# A minibinder on the surface of a PaaI family thioesterase

The starting design is a 93-residue minibinder that lays its second helix against a PaaI family thioesterase from an uncultured Oscillibacter species, covering part of the target's N-terminal segment and the neighbouring strands.

Target sequence: MILRTQEDFRSYEERNGFLSNNHIHIDSVLPERSAVSVRIVPESRNAAGFVHGGLLMLLADVAASQTAMADGRQYVTQNTFVSFLSSVREGTLTAEGETVRRGKKTVLIRVRVCGETQKLLADASVTMMCTG

Starting binder sequence: MSEELERELAALEREFLEKTGIVVRLRATEESPREVRVVAEAAPDPPSPEDVRGVRQIIARAVWLYLDNGYKVLSDRQDETGRVYTLRLRRKD

All structures and binding effects described here are computational predictions that only experiments could confirm.

On that helix, W64 nestles among target I2, R4, L30 and P31, while R53 and Q57 lie against target D27. Salt bridges join binder K19, R56, D68 and D76 to target E7, E96, R4 and R33, respectively. Each binder mutant is made from, and compared with, the best design so far, called the reference.

## The R4 salt bridge and a binder loop

D to N at position 68 is inferior to the starting design by the score. The amide still hydrogen-bonds to target R4 but cannot form a salt bridge. Since the side chains are nearly alike in shape, the lost charge is the likely cause, although binder D76 also loses its packing against target R33.

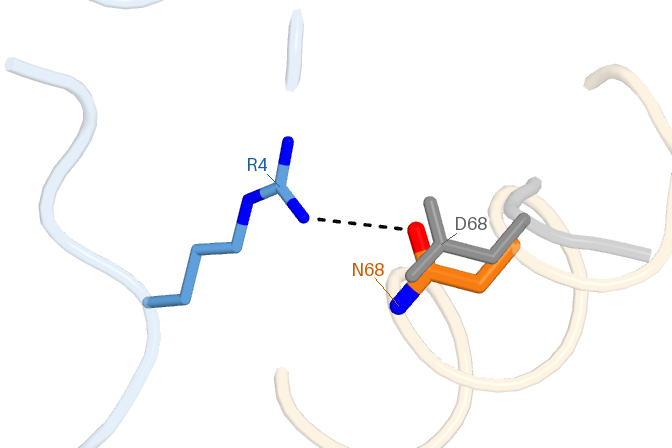
D to N at position 68 beside target R4, with the old side chain gray, the new one orange and the target blue. Here and below, any dashes link polar atoms that lie close in one sampled model; the description keeps to bonds found in a majority of the models.

T to I at position 81 leaves the score about level, and the reference stays. Neither side chain at this loop position holds a steady target contact. Binder D76 again loses its packing against target R33, which suggests that this contact matters little.

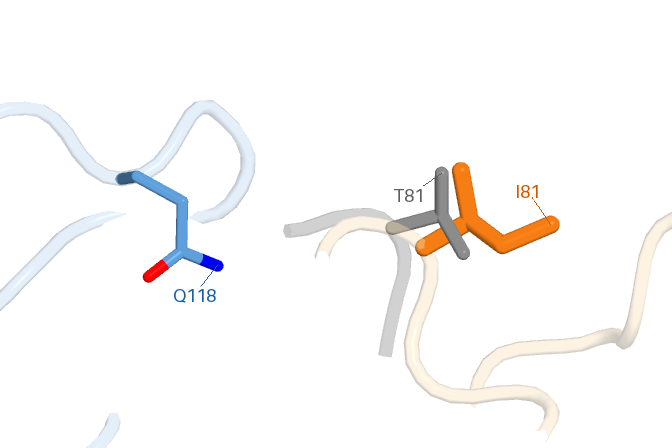
T to I at position 81, with target Q118.

## Along the second helix

With W to Q at position 64, the mutant is far inferior by the score. Tryptophan spreads its ring against target I2, R4, L30 and P31 and hydrogen-bonds to the backbone of V29; with glutamine, the binder cannot be placed reliably. Glutamine can also donate a hydrogen bond, so the broad aromatic surface is probably what is missed.

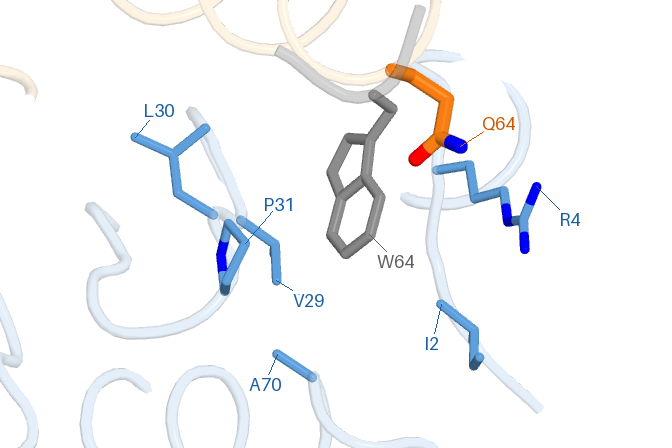
W to Q at position 64, among target I2, R4, V29, L30 and P31.

By the score, R to G at position 53 is inferior. Arginine rests against target D27, whereas glycine makes no lasting contact. Glycine's flexibility may also weaken the helix.

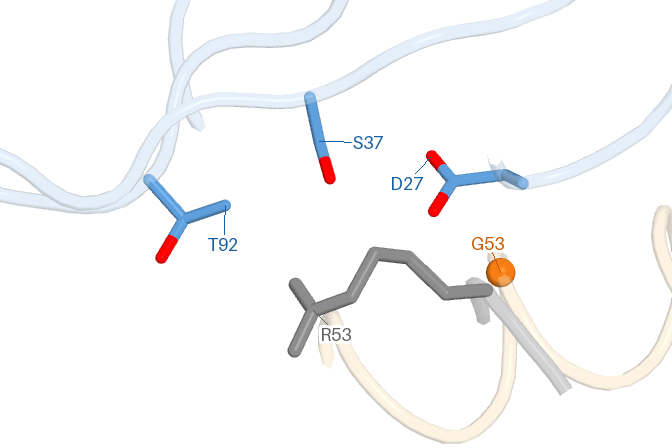
R to G at position 53, with target D27, S37 and T92.

R to I at position 53 is superior by the score and becomes the reference. Isoleucine keeps the contact with target D27, and binder R56 gains a hydrogen bond to target T94. Covering D27 apparently does not require a positive charge.

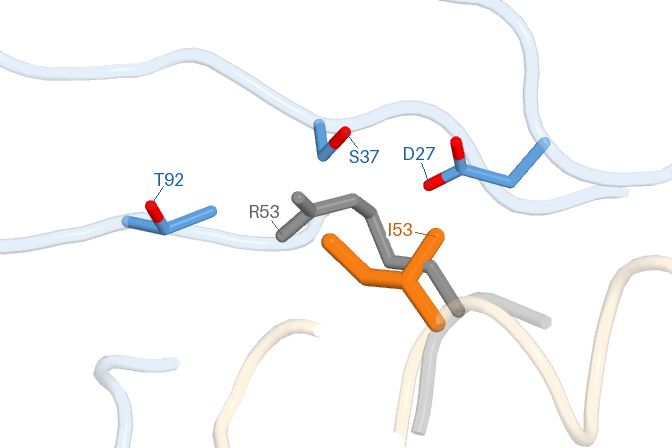
R to I at position 53, with target D27, S37 and T92.

D to R at position 68 gives a mutant far inferior to this reference by the score. The salt bridge to target R4 is gone, and no dependable binding arrangement emerges. Two facing arginines plausibly turn attraction into repulsion.

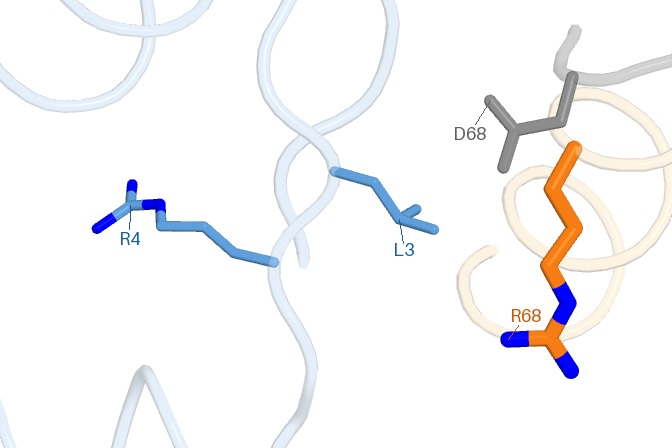
D to R at position 68, with target L3 and R4.

## The first helix and the periphery

K to R at position 19 is roughly equivalent by the score and is not kept. Lysine, on the first helix, pairs with target E7, while arginine only grazes target Q6. That particular salt bridge therefore seems dispensable, at least while a positive charge remains nearby.

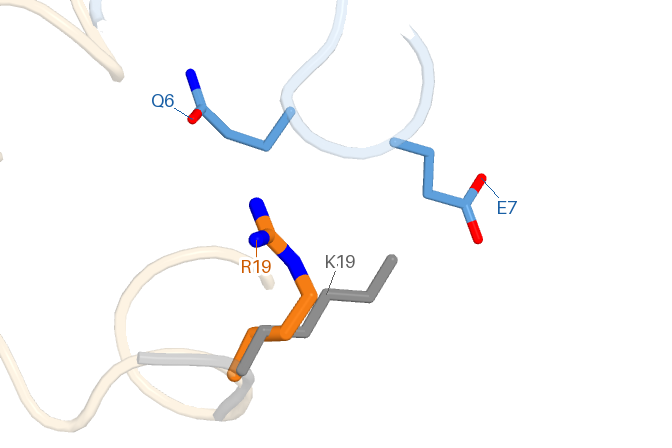
K to R at position 19, with target Q6 and E7.

The mutation K to L at position 19 proves inferior by the score. Leucine gives up the bridge to target E7 and finds no steady contact in return. Taken with the arginine mutant, this suggests that a long, positive side chain suits the neighbourhood of E7 even without direct pairing.

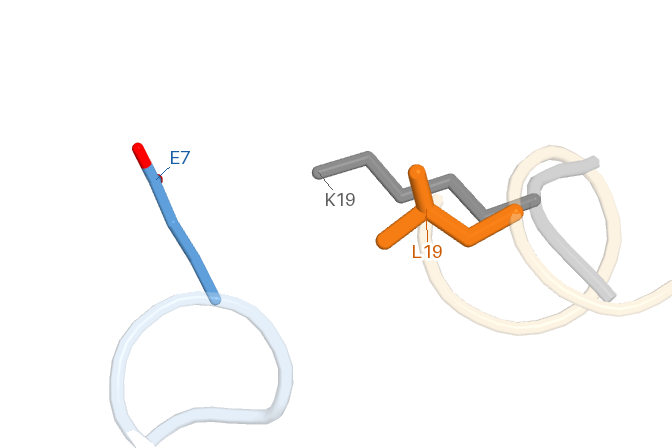
K to L at position 19, with target E7.

The score is essentially unchanged by E to Q at position 80, and the reference stands. Both side chains merely brush target Q118 from a binder loop, so charge here appears to count for little.

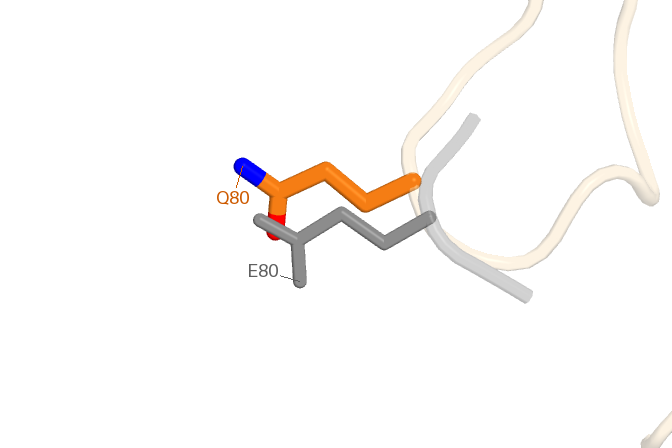
E to Q at position 80, with no target residue near enough to draw.

## Facing target Q6 and D27

Q to Y at position 57 is superior by the score and is carried forward. Glutamine lies against target Q6 and D27 and hydrogen-bonds to Q6. Tyrosine instead covers target T5, Q6 and F9 and hydrogen-bonds to the Q6 backbone, probably benefiting from a ring that supplies nonpolar surface along with a polar tip.

The neighbours adjust as well. Binder A60 moves its contact from target S28 to L30, and binder V63 reaches target P31. Binder R56 loses its hydrogen bond to target T94, and binder D76 leaves target L30.

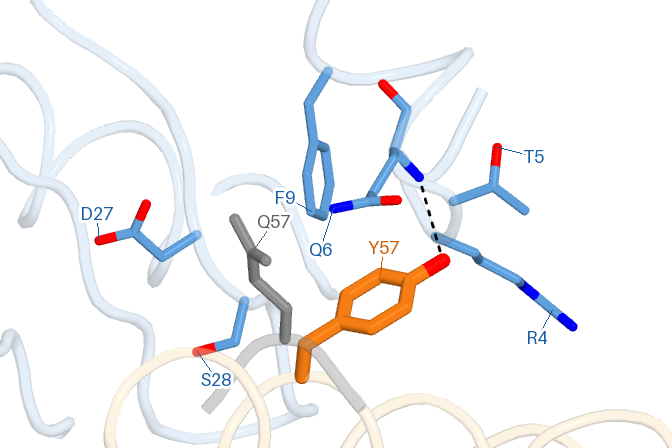
Q to Y at position 57, with target T5, Q6, F9 and D27.

In this background, I to R at position 53 is superior by the score, so the original arginine returns to the reference. Both residues rest against target D27, and the contacts do not explain the gain. The order of isoleucine and arginine has reversed since tyrosine arrived one helical turn away: a preference found in one background need not hold in another.

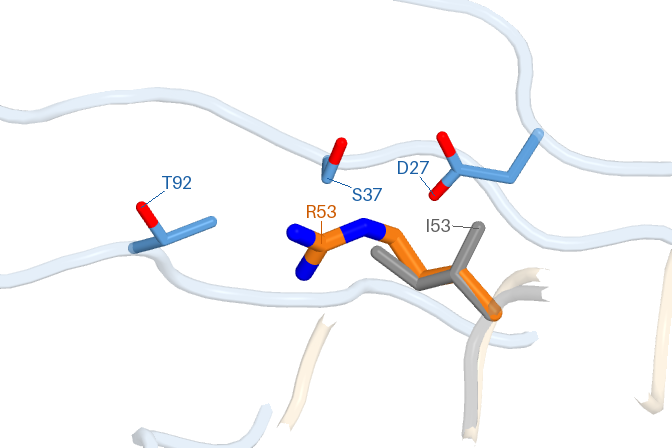
I to R at position 53, with target D27, S37 and T92.

## The target's N-terminal loop

For D to T at position 68, the result is greatly inferior by the score. Threonine cannot make the salt bridge to target R4, and the binder's placement becomes uncertain. Asparagine is also neutral but costs less in the starting background, perhaps because threonine's branched side chain reaches R4 less well.

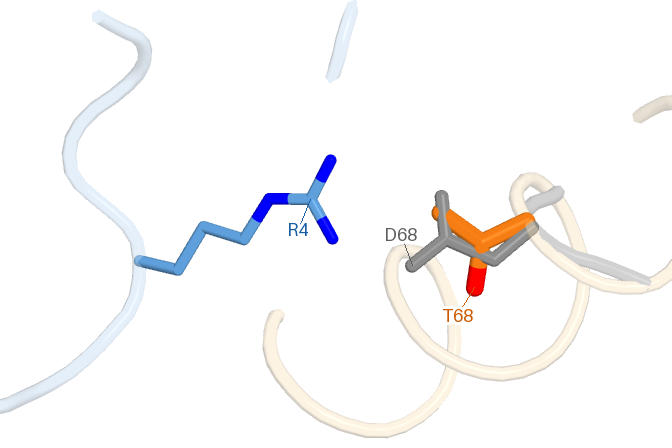
D to T at position 68 near target R4, with the mutant laid onto the reference's pose.

R to Q at position 61 is inferior by the score. Arginine leans on target T5, whereas glutamine hydrogen-bonds to the backbone of target R4. Binder V63 and W64 also gain contacts with target L30 and V29, respectively. These additions apparently fail to repay the loss of arginine's reach or charge.

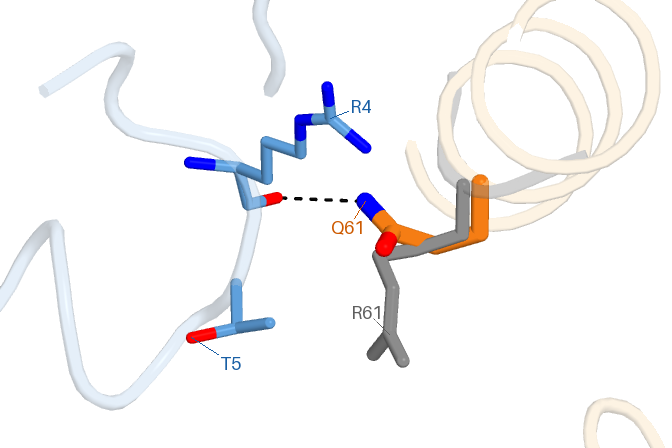
R to Q at position 61, with target R4 and T5.

D to R at position 68, now made alongside binder Y57, is again far inferior by the score. With the acidic partner of target R4 replaced, the modelled complex has no reliable arrangement. The tyrosine evidently cannot offset the presumed repulsion.

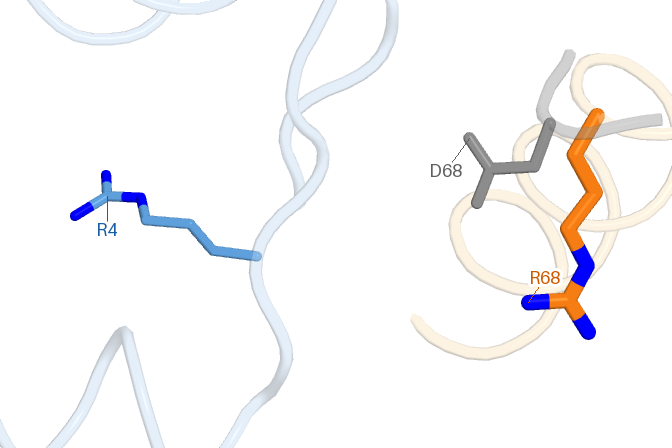
D to R at position 68, with target R4.

## Where the second helix meets the target's strands

By the score, R to E at position 53 is inferior by a wide margin. Arginine lies against target D27, but with glutamate no trustworthy pose is found. Because neutral isoleucine is accepted here and glycine costs less, repulsion between the two carboxylates is a reasonable inference.

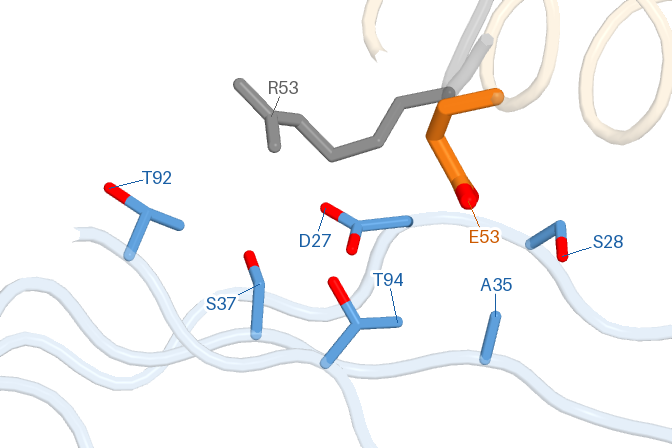
R to E at position 53, with target D27, S28, S37 and T94.

Y to N at position 57 yields a mutant that is far inferior by the score. Asparagine touches and hydrogen-bonds to target Q6 and adds hydrogen bonds to the D27 backbone, but abandons T5 and F9. Binder R56 switches its salt bridge from target E96 to D27 and hydrogen-bonds to T94, while binder A60 and V63 lose target L30 and P31. The new polar contacts seem a poor exchange for the lost nonpolar fit.

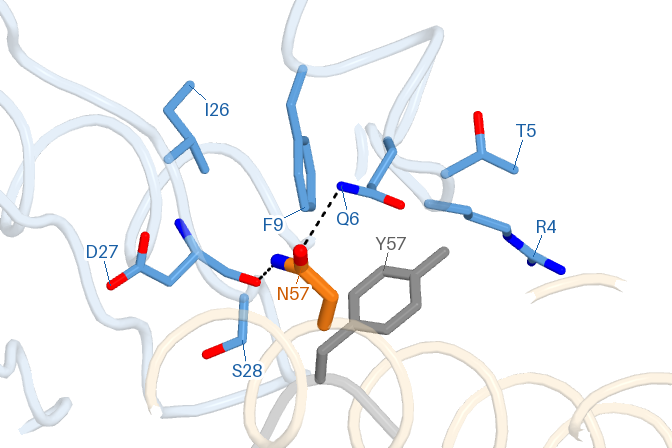
Y to N at position 57, with target T5, Q6, F9 and D27.

R to P at position 56 is greatly inferior by the score. The salt bridge to target E96 disappears, proline only skims target S28 and L30, and binder R53 parts from target D27. Proline also lacks the backbone NH that a helix relies on, so distortion and lost charge may both contribute.

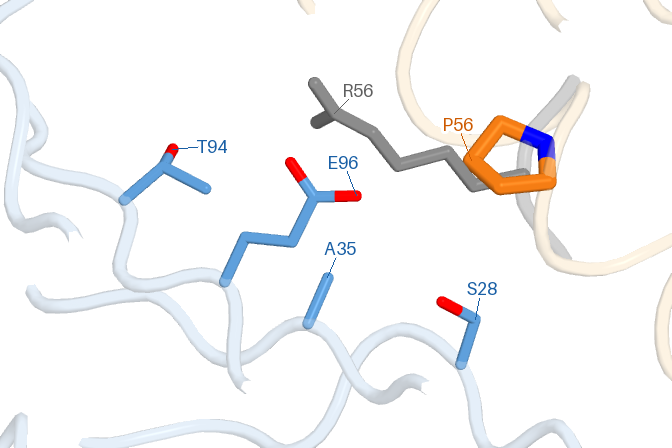
R to P at position 56, with target S28, A35, T94 and E96.

## The interface as a whole

The best design overall is: MSEELERELAALEREFLEKTGIVVRLRATEESPREVRVVAEAAPDPPSPEDVRGVRYIIARAVWLYLDNGYKVLSDRQDETGRVYTLRLRRKD

It is far superior to the starting design by the score, and its predicted interface is confident. With position 53 restored, its only net mutation is Q to Y at position 57.

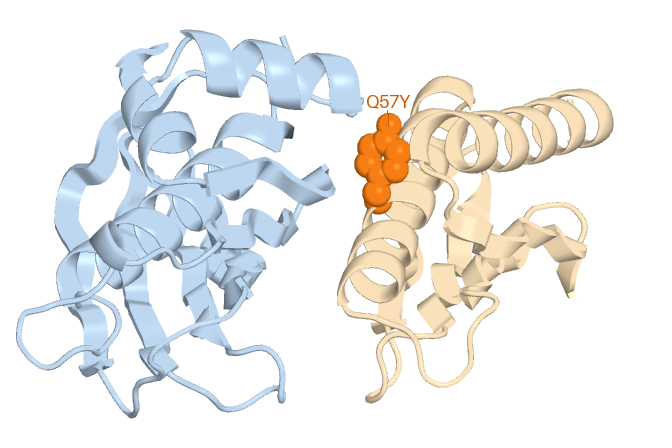
The final complex, with the target pale blue, the binder pale orange and the side chain from Q to Y at position 57 as orange spheres.

Against this target, the predictions favor a binder helix bearing large aromatic residues that also hydrogen-bond to the target backbone: tyrosine at 57 against target T5, Q6 and F9, and tryptophan at 64 among target I2, R4, L30 and P31. Between them, the small nonpolar A60 and V63 meet target L30 and P31, though neither is tested by mutation.

Around this core, they favor aspartate at 68 for target R4, arginine at 56 for target E96, arginine at 61 beside target T5, and lysine or arginine at 19 near target E7. Position 53 does best with a substantial side chain over target D27, preferably arginine when Y57 is present. Binder loop positions 80 and 81 appear indifferent to the mutations tried.

The predictions argue against trading either aromatic residue for a smaller amide, removing or reversing the charge at 68, placing glutamate or glycine at 53, and putting proline into the helix at 56.